Biochemist: The target is a bacterial bleomycin resistance protein: MERIGLGHAVPVLRVRDADAAARFYVDHLGFARDWEHRFAPELPLYLQVVRGDCTLHLSEHEGDGTPHAAVWIAVDDVHALHADLHARGVDATVDEDAPGGATLTVEDPDGNQLRFCRPA

The starting design is a 70-residue minibinder: REYTIRIWYRGDDGEEEEFELPVTVDLPEDELYRPVRGHLFSMSRAKNDEARERVFADLEALAEELEAQQ

Predicted complex (target, then binder):
């Protein structure tokens, strides 16, 4: 009997201004802006940012939820990521005492939290 | 209403490309977005121009279906 496997999720994060949010993810978190969609210049922008195996969607669509979401993102070396992000202007610190292990939390301009931690 | 399903992306040669598909439907934007969003997930999985062209073909078929229903 085959087990039903699920793949990686693609989080859809609600943002007010996807251009501004994408600049934050690109300039400060080292993502690449991949592709984007909208129906008209005055209608909501939807776009994809990627870094390594991490794919995120940034959506201005009201139907895609509200800001202040949280996502866990696996990273092999939290301290190396911290140094990389610090070099890009991120003023976050590693919580060495987090229950699941050292955790780096970054908040985007819309209050969405990216929680980076090494998987067990 | 007249909408354009517009996708800006980077092709296999590294050049910036734009897919544009006009669609005229009597739907508010959020109701047009609902059937479109699954194809946006397909874009996240498209790793080359051939895969992107299949997504675009599926969007063209969706637009034809939606316009035929009004």
């Amino acid at each position: 009997m085959e087990r039903i496997g699920l793949g990686h999720a693609v989080p859809v994060l609600r943002v007010r201004d996807a251009d501004a949010a994408a600049r934050f993810y690109v300039d400060h978190l080292g993502f690449a802006r991949d592709w984007e969609h909208r129906f008209a210049p005055e209608l909501p922008l939807y776009l994809q940012v990627v870094r390594g195996d991490c794919t995120l969607h940034l959506s201005e669509h009201e139907g895609d939820g509200t800001p202040h979401a949280a996502v866990w993102i696996a990273v092999d070396d939290v301290h190396a990521l911290h140094a990389d992000l610090h070099a890009r202007g991120v003023d976050a610190t590693v919580d060495e005492d987090a229950p699941g292990g050292a955790t780096l939390t970054v908040e985007d301009p819309d209050g969405n939290q990216l929680r980076f931690c090494r998987p067990a | 209403r007249e909408y354009t399903i517009r996708i800006w992306y980077r092709g296999d040669d590294g050049e910036e490309e734009e897919f544009e598909l006009p669609v005229t439907v009597d739907l508010p934007e959020d109701e047009l977005y609902r059937p479109v969003r699954g194809h946006l997930f397909s874009m996240s999985r498209a790793k080359n121009d051939e895969a992107r062209e299949r997504v675009f073909a599926d969007l063209e078929a969706l637009a034809e279906e939606l316009e035929a229903q009004q």

Where do they meet?

Structural biologist: The binder's first strand pairs with target residues E36 to F39, while its first helix covers target W35, F39, Y46 and H61. All structures and binding changes here are computed, with no confirmation by measurement.

Biochemist: Each trial alters the best design so far, the parent. First come L to I at position 32 and Y to I at 33. Both originals touch target F39; Y33 also meets Y46, H61 and D64. Do these replacements weaken the interaction?

Structural biologist: Yes, greatly, the prediction says. I33 loses target Y46 and the D64 hydrogen bond, and binder E29 loses several contacts. Isoleucine probably lacks the reach.

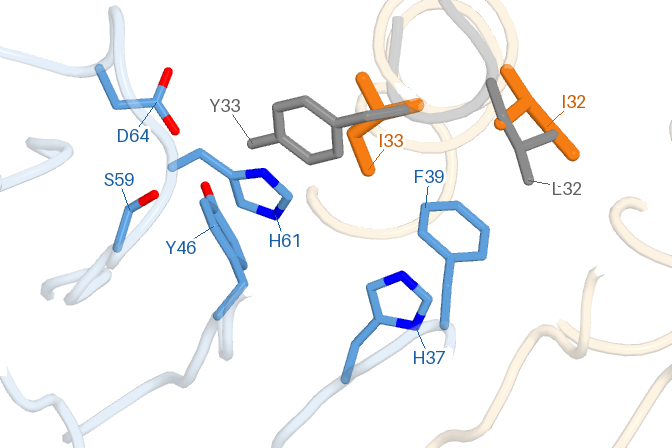
Isoleucines at 32 and 33 near target F39, Y46 and D64, with old side chains gray, new ones orange and target residues blue. In every panel, a dashed line is a polar contact in that particular model; the text follows the consensus of the predictions, so the two can differ.

Biochemist: Next, R to P at 6, whose backbone pairs with target R38, and V to A at 36, against target F39. Stronger or weaker?

Structural biologist: Far weaker in the model, with no reliable placement. Proline cannot donate a backbone hydrogen bond and alanine fills less space; either could be responsible.

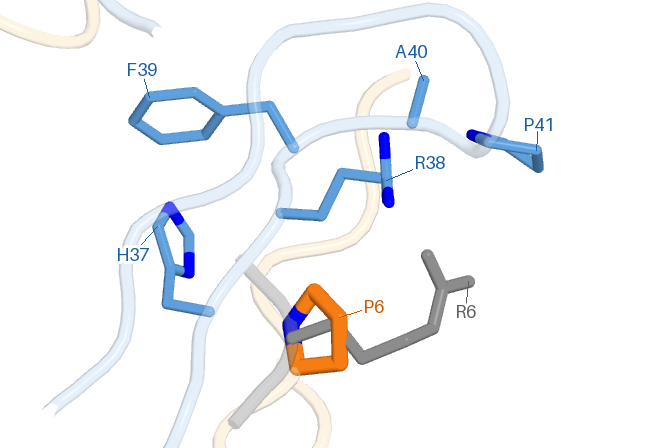
R to P at 6 beside target R38.

Biochemist: Take E to D at 29, which touches target F39, L43, P44 and H61, with Y to V at 33. Does stronger binding result?

Structural biologist: No, predicted binding weakens. D29 retains only target L43, and V33 only H61. Both seem too short to cover F39.

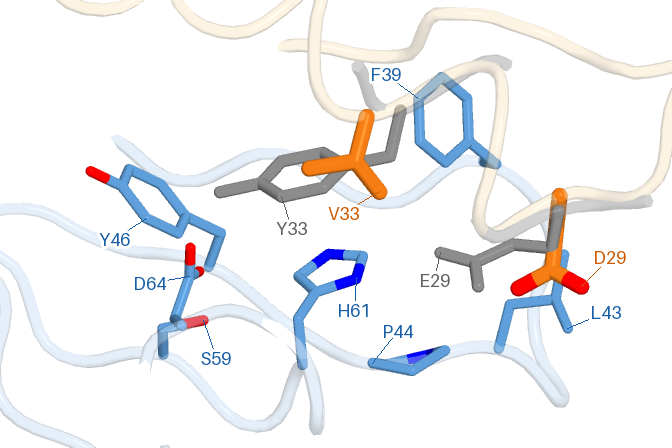
D29 and V33 replacements near target F39 and H61.

Biochemist: What about R to Q at 10, grazing target D34, with L to M at 40, resting on target W35, H37 and Y46?

Structural biologist: They weaken modelled binding. The contacts stay the same, so they don't explain it.

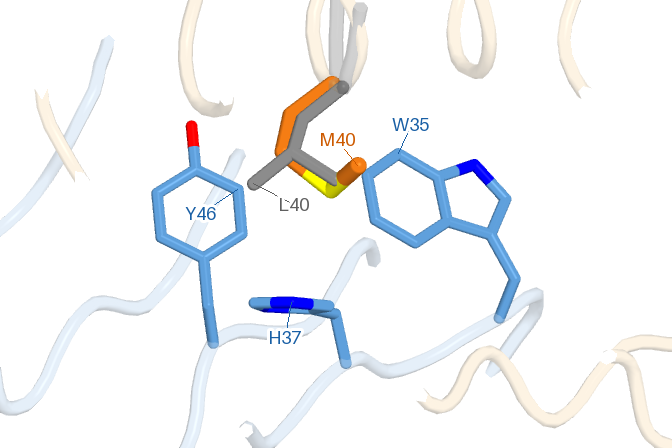
L to M at 40 beside target W35, H37 and Y46.

Biochemist: Assess whether I to R at 5 and Y to D at 33 damage binding. Both originals lie against target F39.

Structural biologist: They do; predicted binding suffers badly, leaving no dependable arrangement. Charges probably sit poorly against that ring, and aspartate could repel target D64.

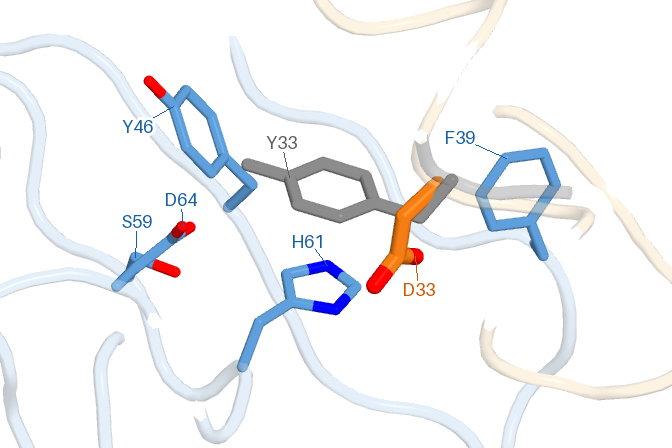
Y to D at 33 near target F39 and D64.

Biochemist: T4 pairs its backbone with target F39. Does T to E at 4, with Y to W at 33, do anything?

Structural biologist: Not really; the prediction is neutral, so the parent stays. The backbone bond survives, and W33 keeps tyrosine's partners while adding target H37. Another hydrogen-bonding ring apparently serves.

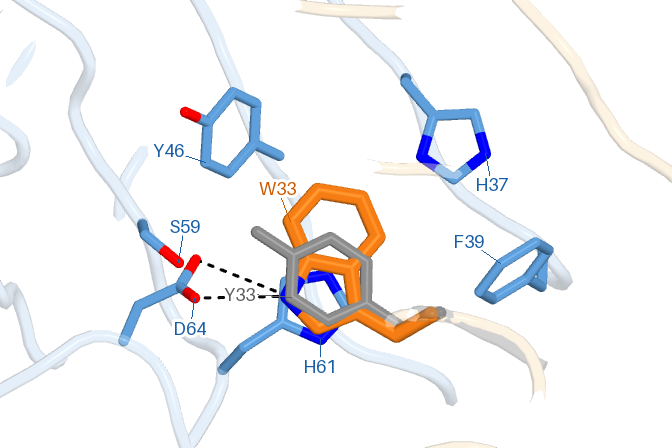
Y to W at 33 near target H37, F39 and D64.

Biochemist: Do I to Y at 7, against target H37, and V to S at 36, against target F39, weaken the interaction?

Structural biologist: Yes, sharply in the model, and the binder's position becomes uncertain. Tyrosine may crowd the interface, or serine may spoil a nonpolar contact.

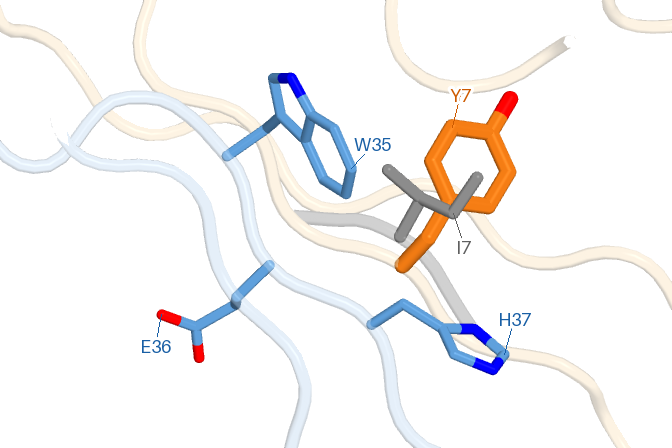
I to Y at 7 near target H37, laid onto the parent's pose.

Biochemist: Now R to Q at 6, on the paired strand, and Y to H at 33, which hydrogen-bonds to target D64. Stronger or weaker?

Structural biologist: Stronger, by prediction, making this the parent. Q6 adds a hydrogen bond involving backbone at target H37, H33 keeps the D64 bond, and binder R37 gains a salt bridge to D64. That bridge also appeared in weaker variants, so it cannot be sufficient.

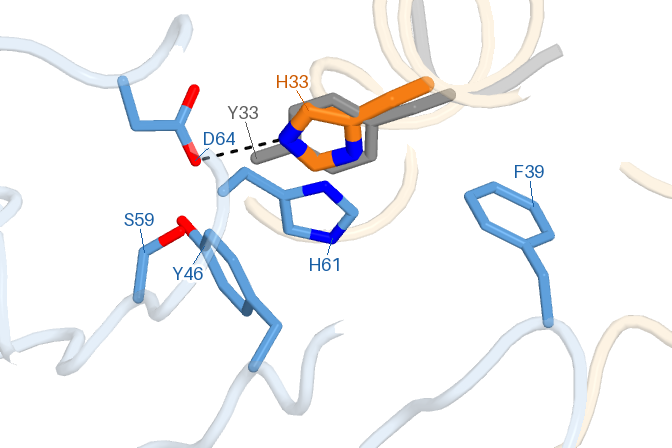
Y to H at 33 near target Y46 and D64.

Biochemist: Does binding strengthen with W to I at 8, against target E36, and E to Q at 29, hydrogen-bonded to target H61?

Structural biologist: Yes, stronger binding is predicted, and both carry forward. Their contacts are unchanged. Shedding a negative charge near this acidic target might help, but neither replacement is isolated.

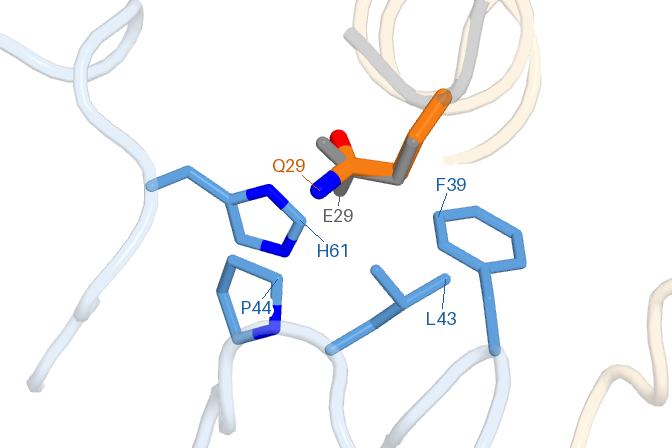
E to Q at 29 near target P44 and H61.

Biochemist: What do I to V at 5 and L to D at 32 do? Both originals touch target F39.

Structural biologist: They weaken computed binding drastically, and no convincing complex emerges. Burying aspartate is the likelier cost, though the smaller valine may contribute.

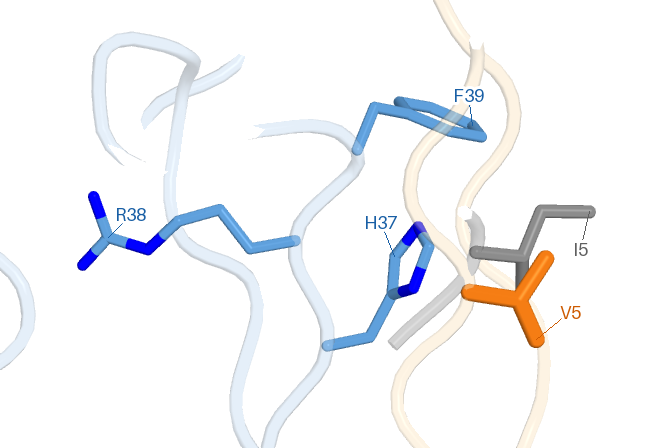
I to V at 5 near target F39, laid onto the parent's pose.

Biochemist: Assess Q to E at 29 and H to Y at 33, the residues bonding to target H61 and D64 respectively. Any damage?

Structural biologist: No, predicted binding is stable, and the parent stays. Both hydrogen bonds persist, though binder R37 loses its salt bridge. This hints that the earlier gains owed more to positions 6 and 8.

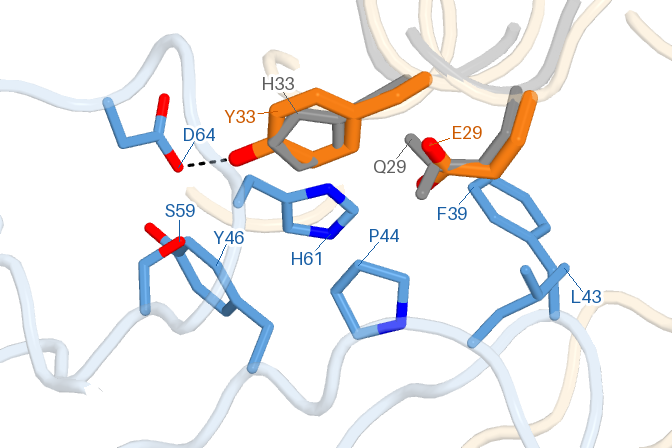
E29 and Y33 replacements near target H61 and D64.

Biochemist: Does Q to M at 29, against target F39, L43, P44 and H61, do anything alongside E to R at 65, which has no lasting target contact?

Structural biologist: Yes, modelled binding strengthens, giving a new parent. M29 touches all four without the hydrogen bond, suggesting that nonpolar reach suffices. R65 stays out of contact but could help through charge.

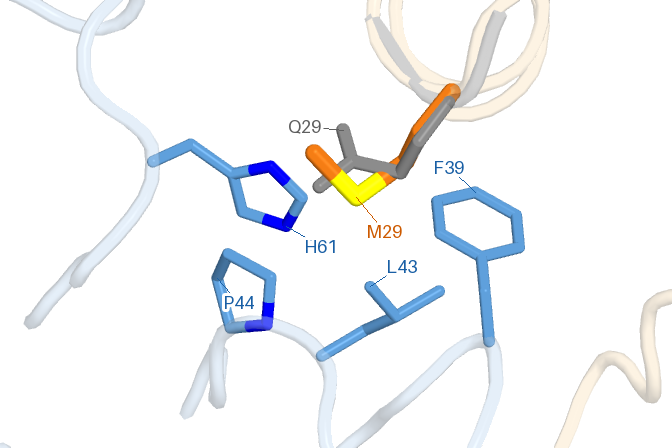
Q to M at 29 near target F39, L43, P44 and H61.

Biochemist: Do Q to Y at 6, beside target H37 and R38, and M to N at 29, on that four-residue patch, weaken the interaction?

Structural biologist: Yes, in the prediction. Y6 keeps its hydrogen bonds, but N29 reaches only target L43. As with aspartate, shortness is the likely problem.

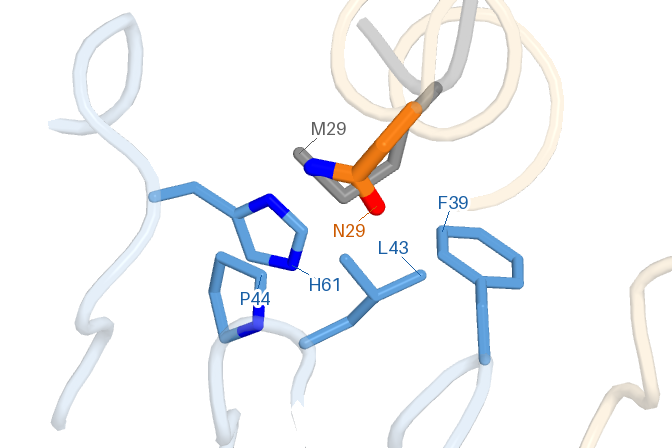
M to N at 29 near target F39 and L43.

Biochemist: Next, Y to F at 9, brushing target D34 and W35, and L to Q at 32, against target F39. Stronger or weaker?

Structural biologist: Much weaker by prediction, without a trustworthy pose. I suspect the polar glutamine beside F39, although the lost hydroxyl could matter.

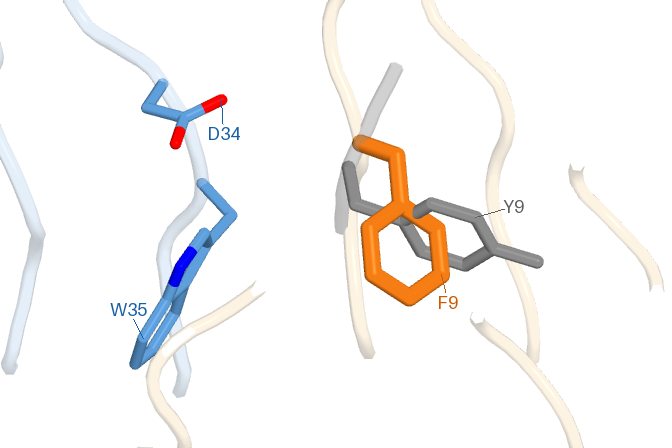
Y to F at 9 near target D34 and W35.

Biochemist: Q6 and I8 pair with target R38 and E36. Do Q to R at 6 and I to M at 8 bring stronger binding?

Structural biologist: No, computed binding weakens. The pairing holds and R6 even adds a salt bridge to target E36, so the contacts offer no explanation.

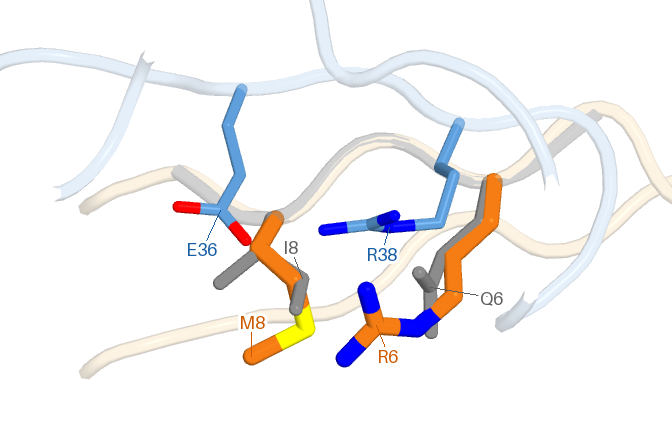
R6 and M8 replacements beside target E36 and R38.

Biochemist: What do M to E at 29 and V to Q at 36 do? Both originals touch target F39.

Structural biologist: Predicted binding falls steeply, with no settled placement. Glutamate was tolerated at 29 before, which points toward the larger, polar Q36.

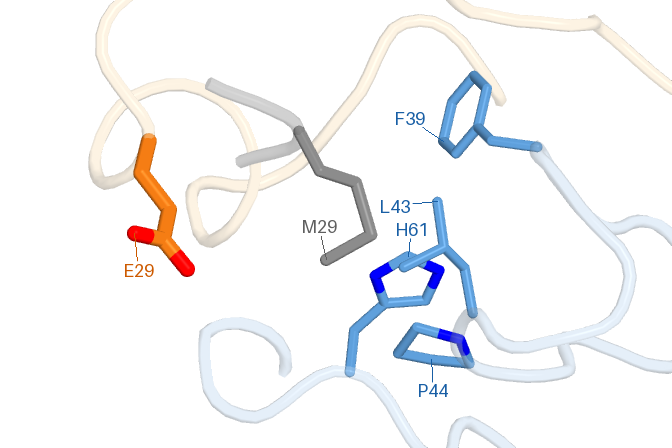
M to E at 29 near target F39 and H61, laid onto the parent's pose.

Biochemist: Assess whether L to Y at 32, against target F39, and F to Y at 41, against target V10, damage binding.

Structural biologist: They do, severely, in the model; the complex becomes uncertain. Extra bulk at 32 or a buried hydroxyl at 41 could account for it.

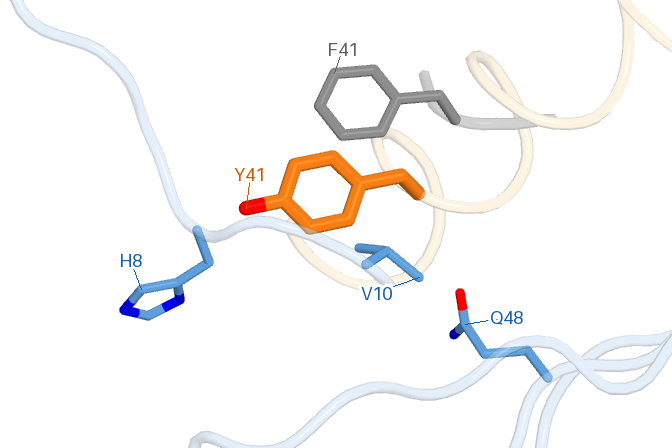
F to Y at 41 near target H8, V10 and Q48.

Biochemist: Does M to S at 29 with V to Q at 36, both at target F39, do anything?

Structural biologist: Yes, predicted binding weakens greatly, again without a credible pose. Serine probably lacks reach, and Q36 remains suspect.

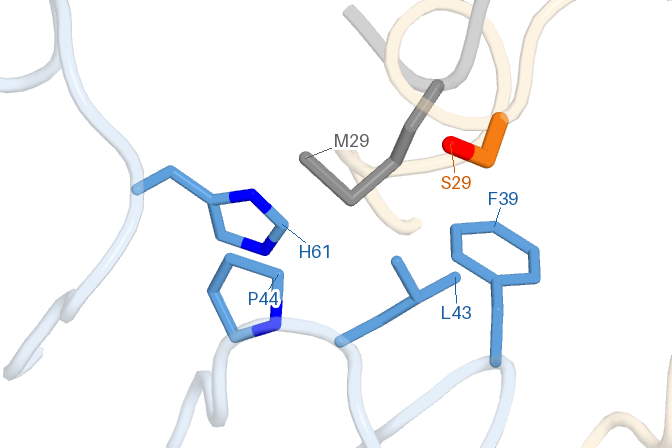
M to S at 29 near target F39, L43 and P44.

Biochemist: Which design is best overall?

Structural biologist: The one carrying Q6, I8, M29, H33 and R65, with a confidently modelled interface and far better predicted binding than the start: REYTIQIIYRGDDGEEEEFELPVTVDLPMDELHRPVRGHLFSMSRAKNDEARERVFADLEALAERLEAQQ

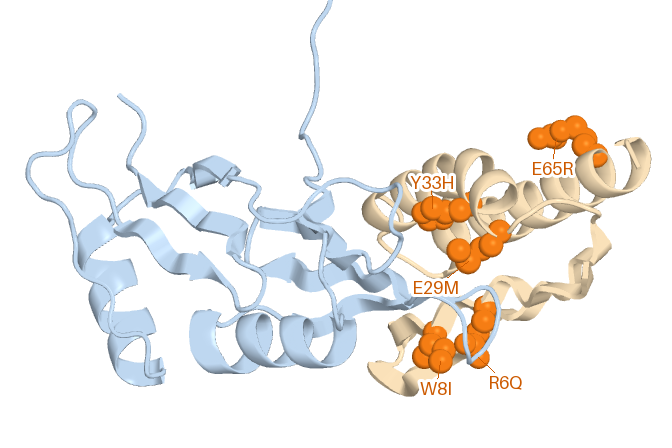
The final complex, target pale blue and binder pale orange, with changed side chains as orange spheres.

Biochemist: So what does this target want?

Structural biologist: The predictions favor nonpolar cover for target F39 from binder Y3, I5, L32 and V36, plus backbone pairing through positions 4, 6 and 8, with Q6 and I8 in the best design. Position 29 prefers a long side chain such as methionine, and 33 a ring that can hydrogen-bond to target D64. Binder L40, F41 and M43 supply further hydrophobic contact around target W35 and V10.

They disfavor proline in the paired strand, short side chains at 29 or 33, and polar replacements at 5, 32 or 36. Every variant altering 32 or 36 fared far worse, though replacements always came in pairs, so individual blame remains an inference.